# Side-chain swaps in a minibinder against an OmpR family regulator

The site on this target, a DNA-binding response regulator of the OmpR family, posed a problem of mixed chemistry. Aliphatic side chains on its helices lay beside loops bearing acids, a lysine and a histidine. A binder had to cover the nonpolar surface without stranding the neighbouring polar groups away from water.

The target sequence was: MPETQVKPKVLVADDERVIADTLAIILNQSGFEATAVYSGEKAVETAKTLKPDMLISDVIMTDLNGIDAAIKIRALLPSCKILLFSGQAATADLLDRARVQGHEFEILAKPVHPQDLLARLRS

The starting design, a helical minibinder of 63 residues, was: PSREEIQEMQIEELERLQKEIGMSPERARMVKTLFEWIPKRSLEAARMILEALRKELERKRAQ

Computed backbone of the complex, before any changes:
Amino acid sequence: MPETQVKPKVLVADDERVIADTLAIILNQSGFEATAVYSGEKAVETAKTLKPDMLISDVIMTDLNGIDAAIKIRALLPSCKILLFSGQAATADLLDRARVQGHEFEILAKPVHPQDLLARLRS
Amino acid sequence: PSREEIQEMQIEELERLQKEIGMSPERARMVKTLFEWIPKRSLEAARMILEALRKELERKRAQ
Repeated sequence: MPETQVKPKVLVADDERVIADTLAIILNQSGFEATAVYSGEKAVETAKTLKPDMLISDVIMTDLNGIDAAIKIRALLPSCKILLFSGQAATADLLDRARVQGHEFEILAKPVHPQDLLARLRS
Repeated sequence: PSREEIQEMQIEELERLQKEIGMSPERARMVKTLFEWIPKRSLEAARMILEALRKELERKRAQ
């Protein structure tokens, strides 16, 4: 049983398809098994079956935002590592509201540099 | 062609596609940051990203 061949599963959520696909390509080239989804609702739906080890998600999405998706996924998968991409100005209020409700998340500032992303996922 | 020449051609194509798509500055910066890392690691991955951009342009033109 080759334990070293099990790749961590990463769910990538971003309503900009090119960004989600690009991140998934990078992760698949970097020792992960990445799946891209393009909405927060699809992220929650997919997490039920995929059961990813990690979620990386944009905060601002048009259907279910990334924070609310992350809260739902954390409830489903308490061990899932969650990392949110945040712009400097657009997300502070949403993050603050989540913090008041008892939810804090690891944040990467946009634009996401692959070296920083990979370091956070490998830590 | 050399790896460097291929990378240059791919960056030019990326910039052309982003302009034609009308990508927001924030999204364009993020895609470019990710893409510039990719040519150093895998030419096939760079090709896949350019194809994703071409598909996005087609989607926008069909609207």

All structures and binding effects described here were computed rather than measured, and may be mistaken.

At the start, the binder met the target with its second and third helices. On helix 2, E26 and R27 formed salt bridges, while M30, L34 and W37 lay across a surface that included target I19, L23, I26 and P114. Helix 3 followed the target helix from R17 to Q29. Each mutant carried one or more swaps in the binder and was compared with the running best from which it was made.

(1) A52V, in helix 3, outperformed the starting design in silico by a wide margin. The alanine had only grazed target V18 and D21, whereas valine rested against both. Its two extra methyl groups probably filled a small gap between the helices. The swap was carried forward.

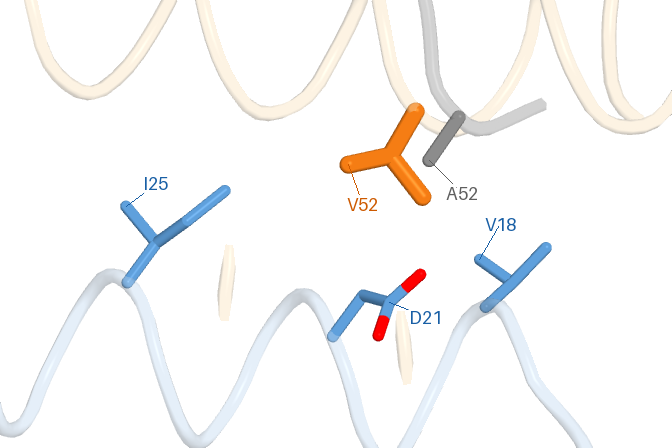
A52V is shown with target V18, D21 and I25, the old side chain in gray, the new one in orange and the target's residues in blue. Here and below, any dashes link polar atoms that lie close in one sampled model; a bond that most other predictions lack is treated as absent in the text.

(2) M23W, V31Y, I38F and R59W together greatly underperformed the running best in silico. In helix 2, Y31 added hydrogen bonds to target T22 and the V18 backbone, and F38 stayed against target I26. However, the loop residue W23 scarcely reached target V18, and W59 in helix 3 left target R17. Binder L53 also came off target V18, and binder R27 lost its salt bridge to target D15. The aromatic rings may have crowded the existing fit, though none could be blamed individually.

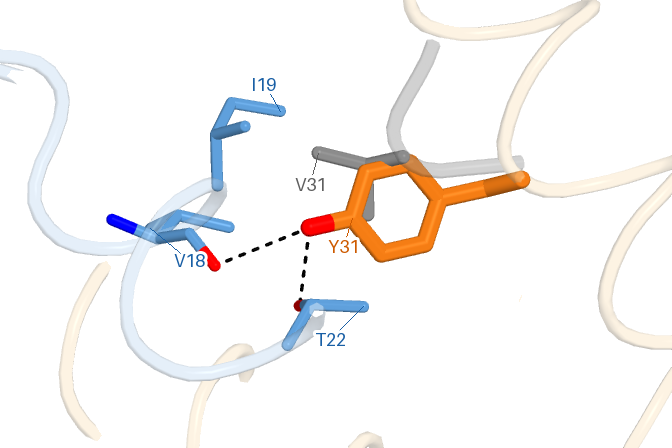
V31Y is shown with target V18, I19 and T22.

(3) Pairing W37M with R59W gave a mutant that underperformed severely in silico. Binder W37 had spanned target I26, P114 and L118, but methionine reached only P114 and Q115. W59 again found no lasting partner, and binder R27 slipped off target I19. A thin, flexible chain was plausibly a poor substitute for the broad indole, although either swap could have caused the decline.

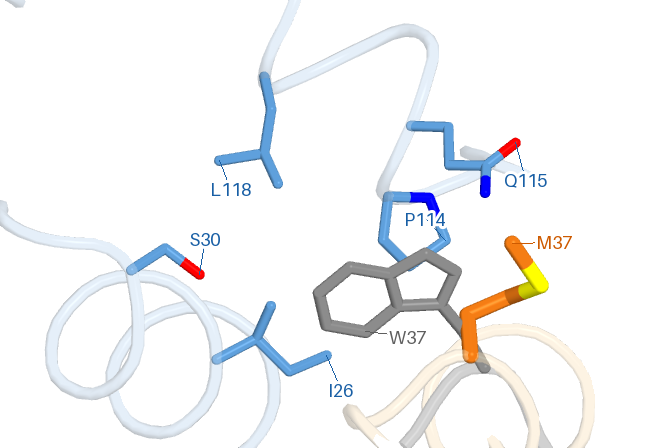
W37M is shown among target I26, S30, P114, Q115 and L118.

(4) With I49S and R59D in helix 3, the binder heavily underperformed in silico. Isoleucine had covered target T22 and I25, and serine exchanged that cover for a hydrogen bond to T22. Aspartate removed the positive charge beside target R17 but formed no salt bridge with it, perhaps because it was too short. Other contacts shifted in both directions, with binder R27 losing target D15 and I19. The new polar groups apparently did not repay the lost packing.

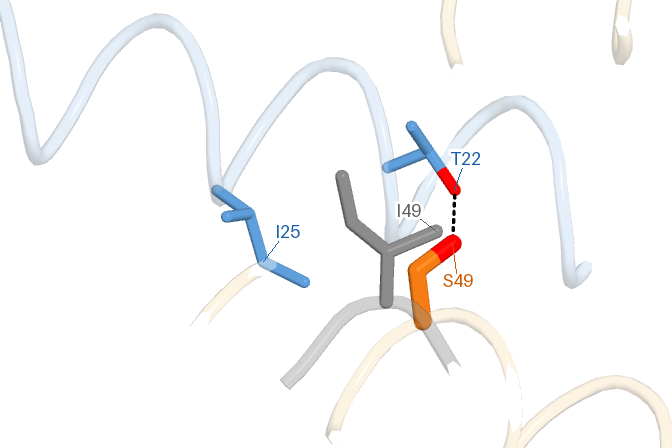
I49S is shown beside target T22 and I25.

(5) The mutant carrying E26D and L53V underperformed in silico. Each swap shortened a side chain by one carbon while preserving its character. Binder position 26 lost an already marginal contact with target K110, and V53 only brushed target V18, on which leucine had rested. The loss at V18 seemed the likelier cause, but the swaps were not separated.

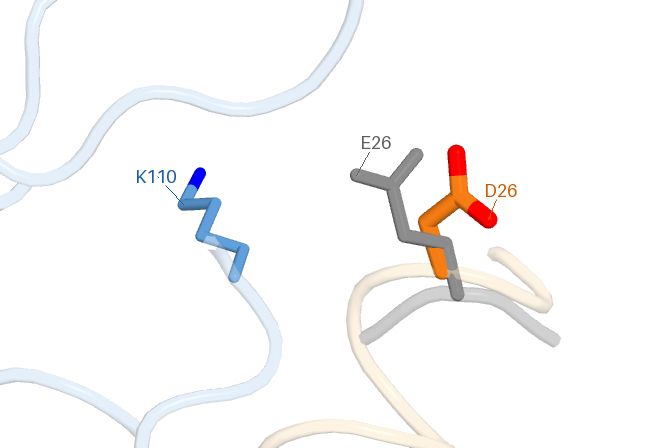
E26D is shown with target K110.

(6) M23V, E26D, A45I and R59K, made at once, underperformed by a large margin in silico. At position 45 in helix 3, alanine had sat against target Q29, while isoleucine met I25 instead. Binder M48, I49 and V52 lost target I25, T22 and D21 respectively, which suggested that the helix had been displaced. Binder V23 and K59 also gave up their predecessors' contacts. Gains along helix 2, including a hydrogen bond from D26 to target Q88, did not compensate.

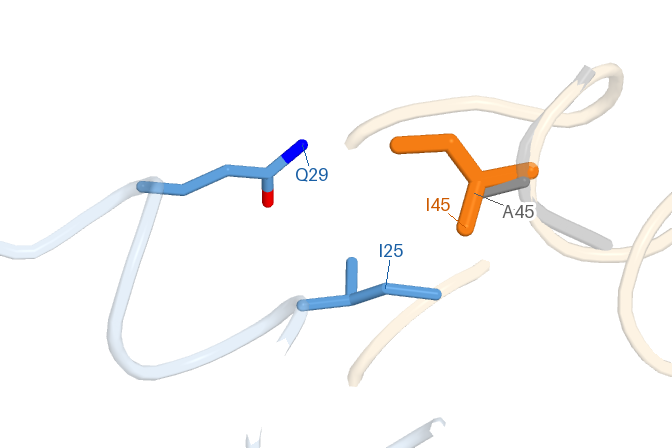
A45I is shown with target I25 and Q29, with the old binder laid onto the new pose.

(7) The helix 2 swaps T33V and W37V strongly underperformed in silico. V33 kept threonine's contact with target H113 and added P111. V37, like methionine before it, touched target P114 and Q115 but missed I26 and L118, again suggesting a need for a large ring here. Farther away, binder V31 lost target V18, and the bridge from binder R27 to target D15 broke.

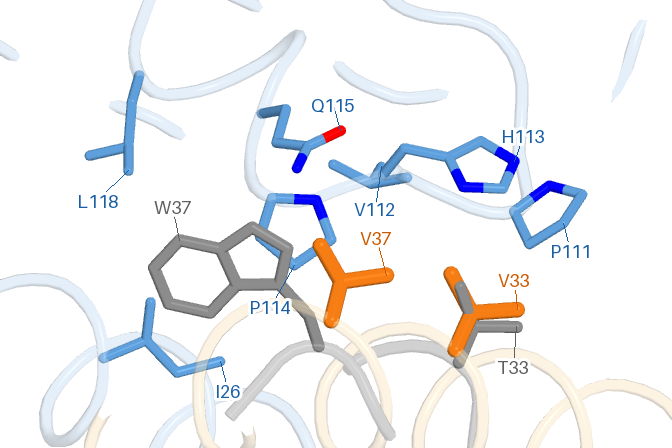
W37V and T33V are shown with target I26, P111 to Q115, and L118.

(8) On its own, R27V underperformed drastically in silico. The arginine had formed salt bridges with target D15 and E16 while lying against E16 and I19. The valine mutant could not be placed reliably on the target, so its contacts were unknown. A nonpolar, β-branched residue offers nothing to carboxylates and is less at home in a helix, and either property may have mattered.

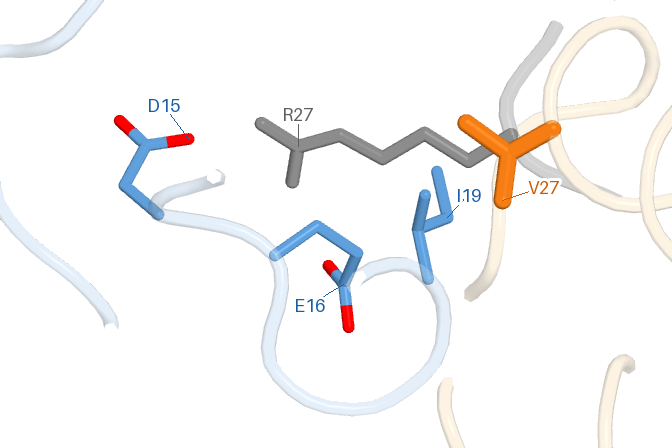
R27V is shown near target D15, E16 and I19, with the mutant laid onto the earlier design's pose.

(9) R27S, M30W, T33I and W37Y, all in helix 2, jointly outperformed the running best in silico. W30 retained methionine's contacts with target I19, F85, K110 and V112, extended them to L23 and P111, and formed a hydrogen bond to the V112 backbone. An indole can do this because it combines a broad nonpolar face with an NH donor. I33 added target P111 to H113, and Y37 covered target P114, Q115 and L118. S27 gave up the salt bridges but hydrogen-bonded to target E16, so arginine was dispensable in this setting. All four swaps were carried forward, with their separate contributions unresolved.

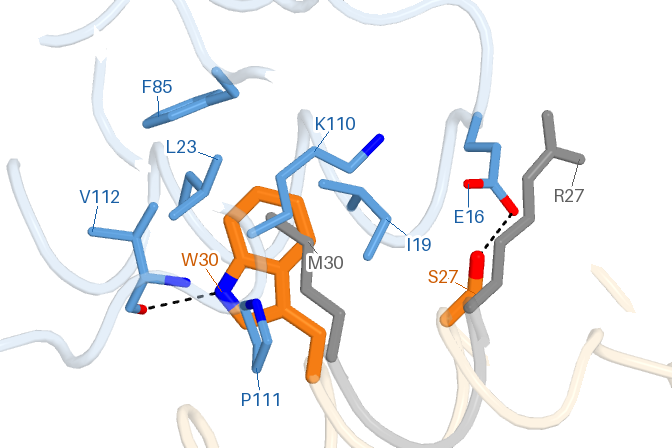
M30W and R27S are shown with target E16, I19, L23, F85, K110, P111 and V112.

(10) E56W, in helix 3, greatly underperformed the new running best in silico. Glutamate had lain against target V18, and tryptophan kept that contact while adding R17, so the contacts did not explain the result. The loss of a helix-favouring, well-solvated acid near target R17 was one possible cause.

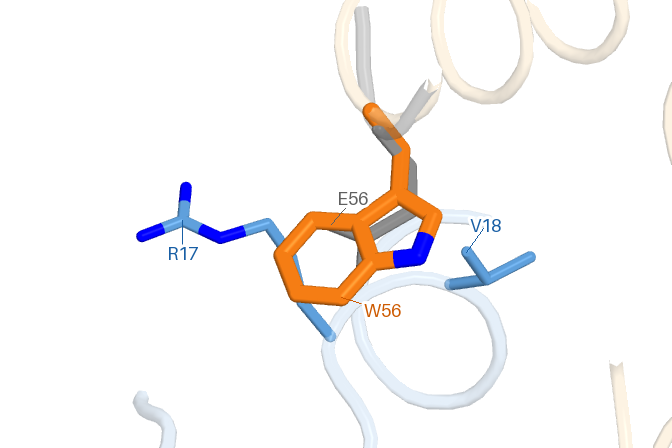
E56W is shown beside target R17 and V18.

(11) The E15I mutant roughly matched the running best in silico. Binder position 15 lay in helix 1, where neither side chain engaged the target consistently, which probably explained the tolerance of so large a chemical change. The swap was not kept.

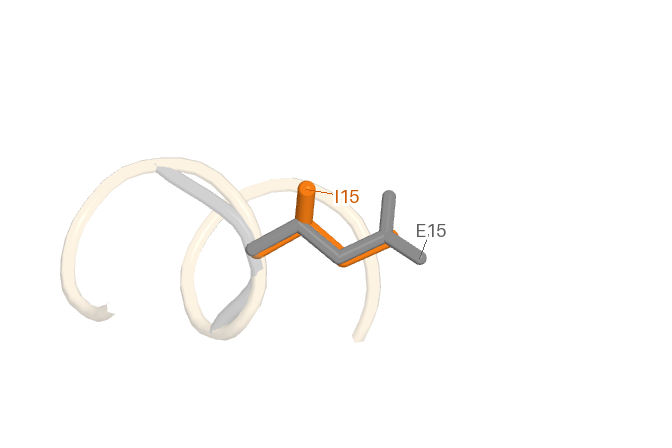
E15I is shown with no target residue close enough to be drawn.

(12) Combining M48R with the reversions W30M, Y37W and V52A yielded a design that underperformed in silico. M30 lost the backbone hydrogen bond to target V112, along with contacts to L23, F85 and K110. A52 left target V18 and barely reached D21. W37 still covered a broad patch, and R48 lay on target I25 as methionine had. The result was consistent with useful roles for binder W30 and V52, without isolating either.

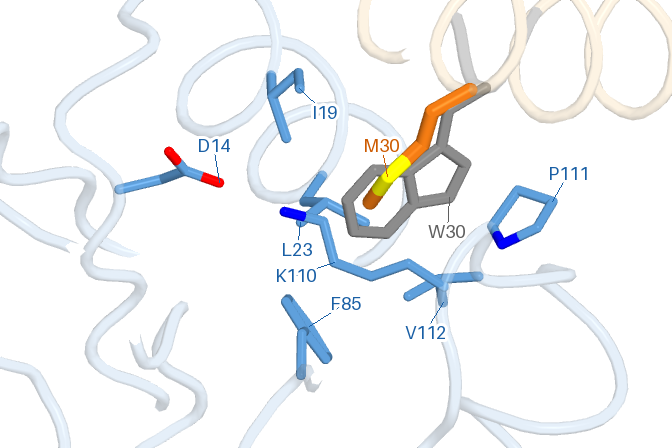
W30M is shown with target D14, I19, L23, F85, K110, P111 and V112.

(13) E26S left performance in silico essentially unchanged. By this stage binder E26 had no persistent contact with the target, and serine made none either. The starting salt bridge to target K110 thus appeared unnecessary in this design. The running best retained glutamate.

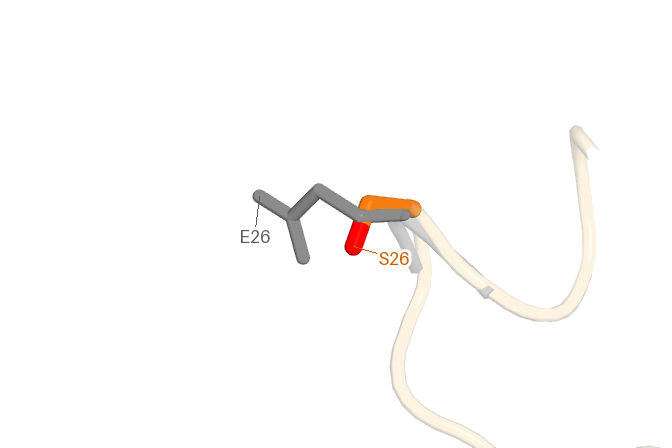
E26S is shown alone, as no target residue lies near enough to be drawn.

(14) A mutant bearing M23L, Y37M, S42T and E56V underperformed sharply in silico. Binder M23 and E56 had both touched target V18, Y37 had covered the patch around target P114, and the loop residue S42 had skimmed target Q29. No dependable arrangement of the new complex emerged, so the loss could not be traced, although it echoed the earlier removals of a ring from position 37.

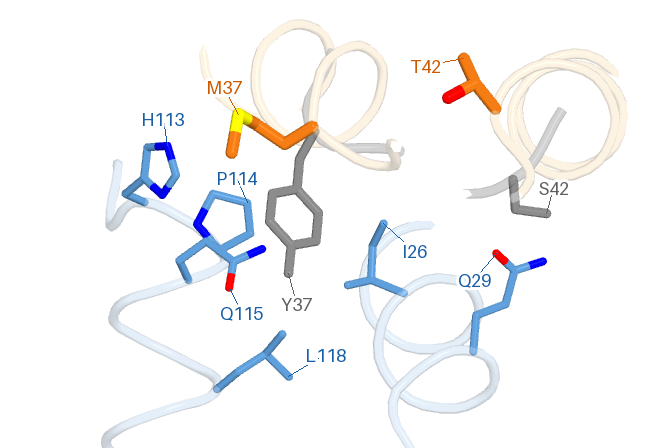
Y37M and S42T are shown with target I26, Q29, H113, P114, Q115 and L118.

(15) I33F, I49K, L53A and R59K in combination far underperformed the running best in silico. The original residues had met target P111 and H113, T22 and I25, V18, and R17 respectively. The mutant's placement was too uncertain to assign new contacts. A charge at the nonpolar position 49 and the truncation of L53 were plausible liabilities.

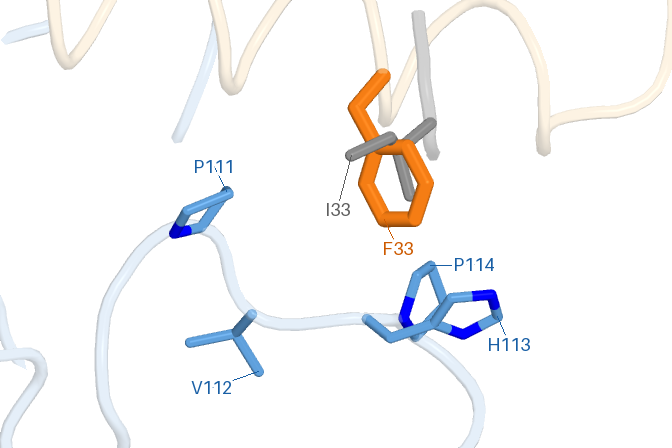
I33F is shown with target P111, V112, H113 and P114.

(16) With Y37H, A45R, L53F and E56K, the design underperformed by a wide margin in silico. The smaller ring of H37 kept only target P114, giving up Q115 and L118. R45 gained a hydrogen bond to target Q29, and F53 and K56 stayed on target V18. Elsewhere, binder S27 lost its hydrogen bond to target E16, and binder R59 came away from target R17. Reduced cover at position 37 may have contributed, as may the charge reversal at 56.

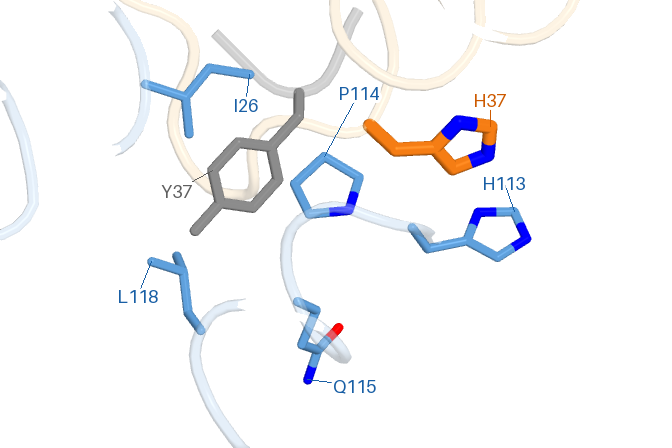
Y37H is shown among target I26, H113, P114, Q115 and L118.

(17) Q18A in helix 1 and P39Q in helix 2 together outperformed the running best in silico. Neither binder position held a stable contact with the target before or after, but binder V31 gained target T22 and binder I38 gained target Q29. Proline interrupts helical hydrogen bonding and alanine favours helices, so the pair may have acted by settling the binder's own fold. Both swaps were kept.

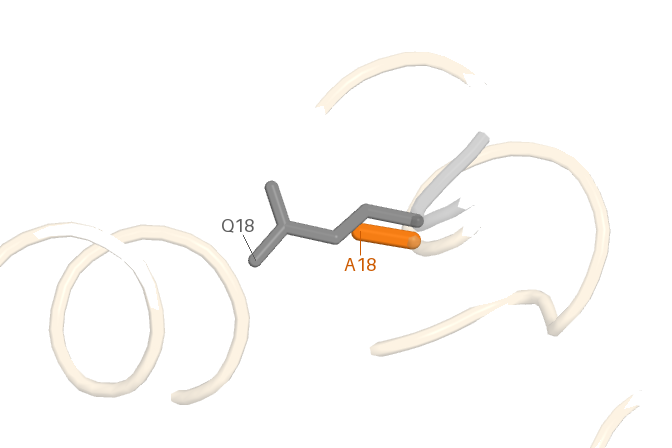
Q18A is shown without target residues, none being close enough to draw.

Mutant 17 was the best design overall, and it far outperformed the starting design in silico. It carried Q18A, R27S, M30W, T33I, W37Y, P39Q and A52V, and its interface was predicted with confidence.

Its sequence was: PSREEIQEMQIEELERLAKEIGMSPESARWVKILFEYIQKRSLEAARMILEVLRKELERKRAQ

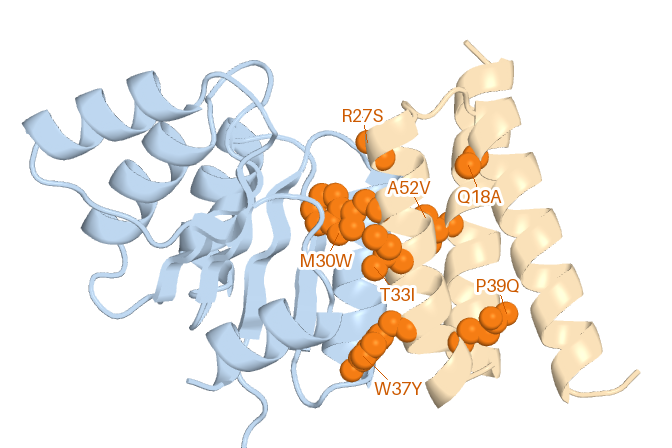
The whole final complex is shown with the target in pale blue, the binder in pale orange and the side chains that differ from the start as orange spheres.

For this target, the predictions favoured close, largely nonpolar packing from two binder helices. On helix 2, the preferred arrangement placed tryptophan at 30 among target I19, L23, F85 and the K110 to V112 loop, with a hydrogen bond to the backbone. Aliphatic residues at 31, 33, 34 and 38 accompanied it, and a large aromatic at 37, tyrosine or tryptophan, covered target P114 and its neighbours. Position 27 suited a polar partner for target E16, either arginine or, alongside the other helix 2 swaps, serine. On helix 3, the favoured side chains were I49, V52 and L53, facing target V18, D21, T22 and I25. Valine at 52 was the only gain demonstrated by a single swap.

The predictions argued directly against valine at binder position 27 and tryptophan at 56. Less certainly, because the swaps came in groups, they disfavoured smaller residues at 37 and 53, polar residues at 49, bulk at 45, and the replacement of M23 or R59, even though R59 sat beside a like charge. An added hydrogen bond or ring did not ensure better predicted binding, particularly when existing packing was lost. Outside the steady contacts, the single swaps at binder positions 15 and 26 made little difference, while helix-favouring residues at 18 and 39 were preferred as a pair.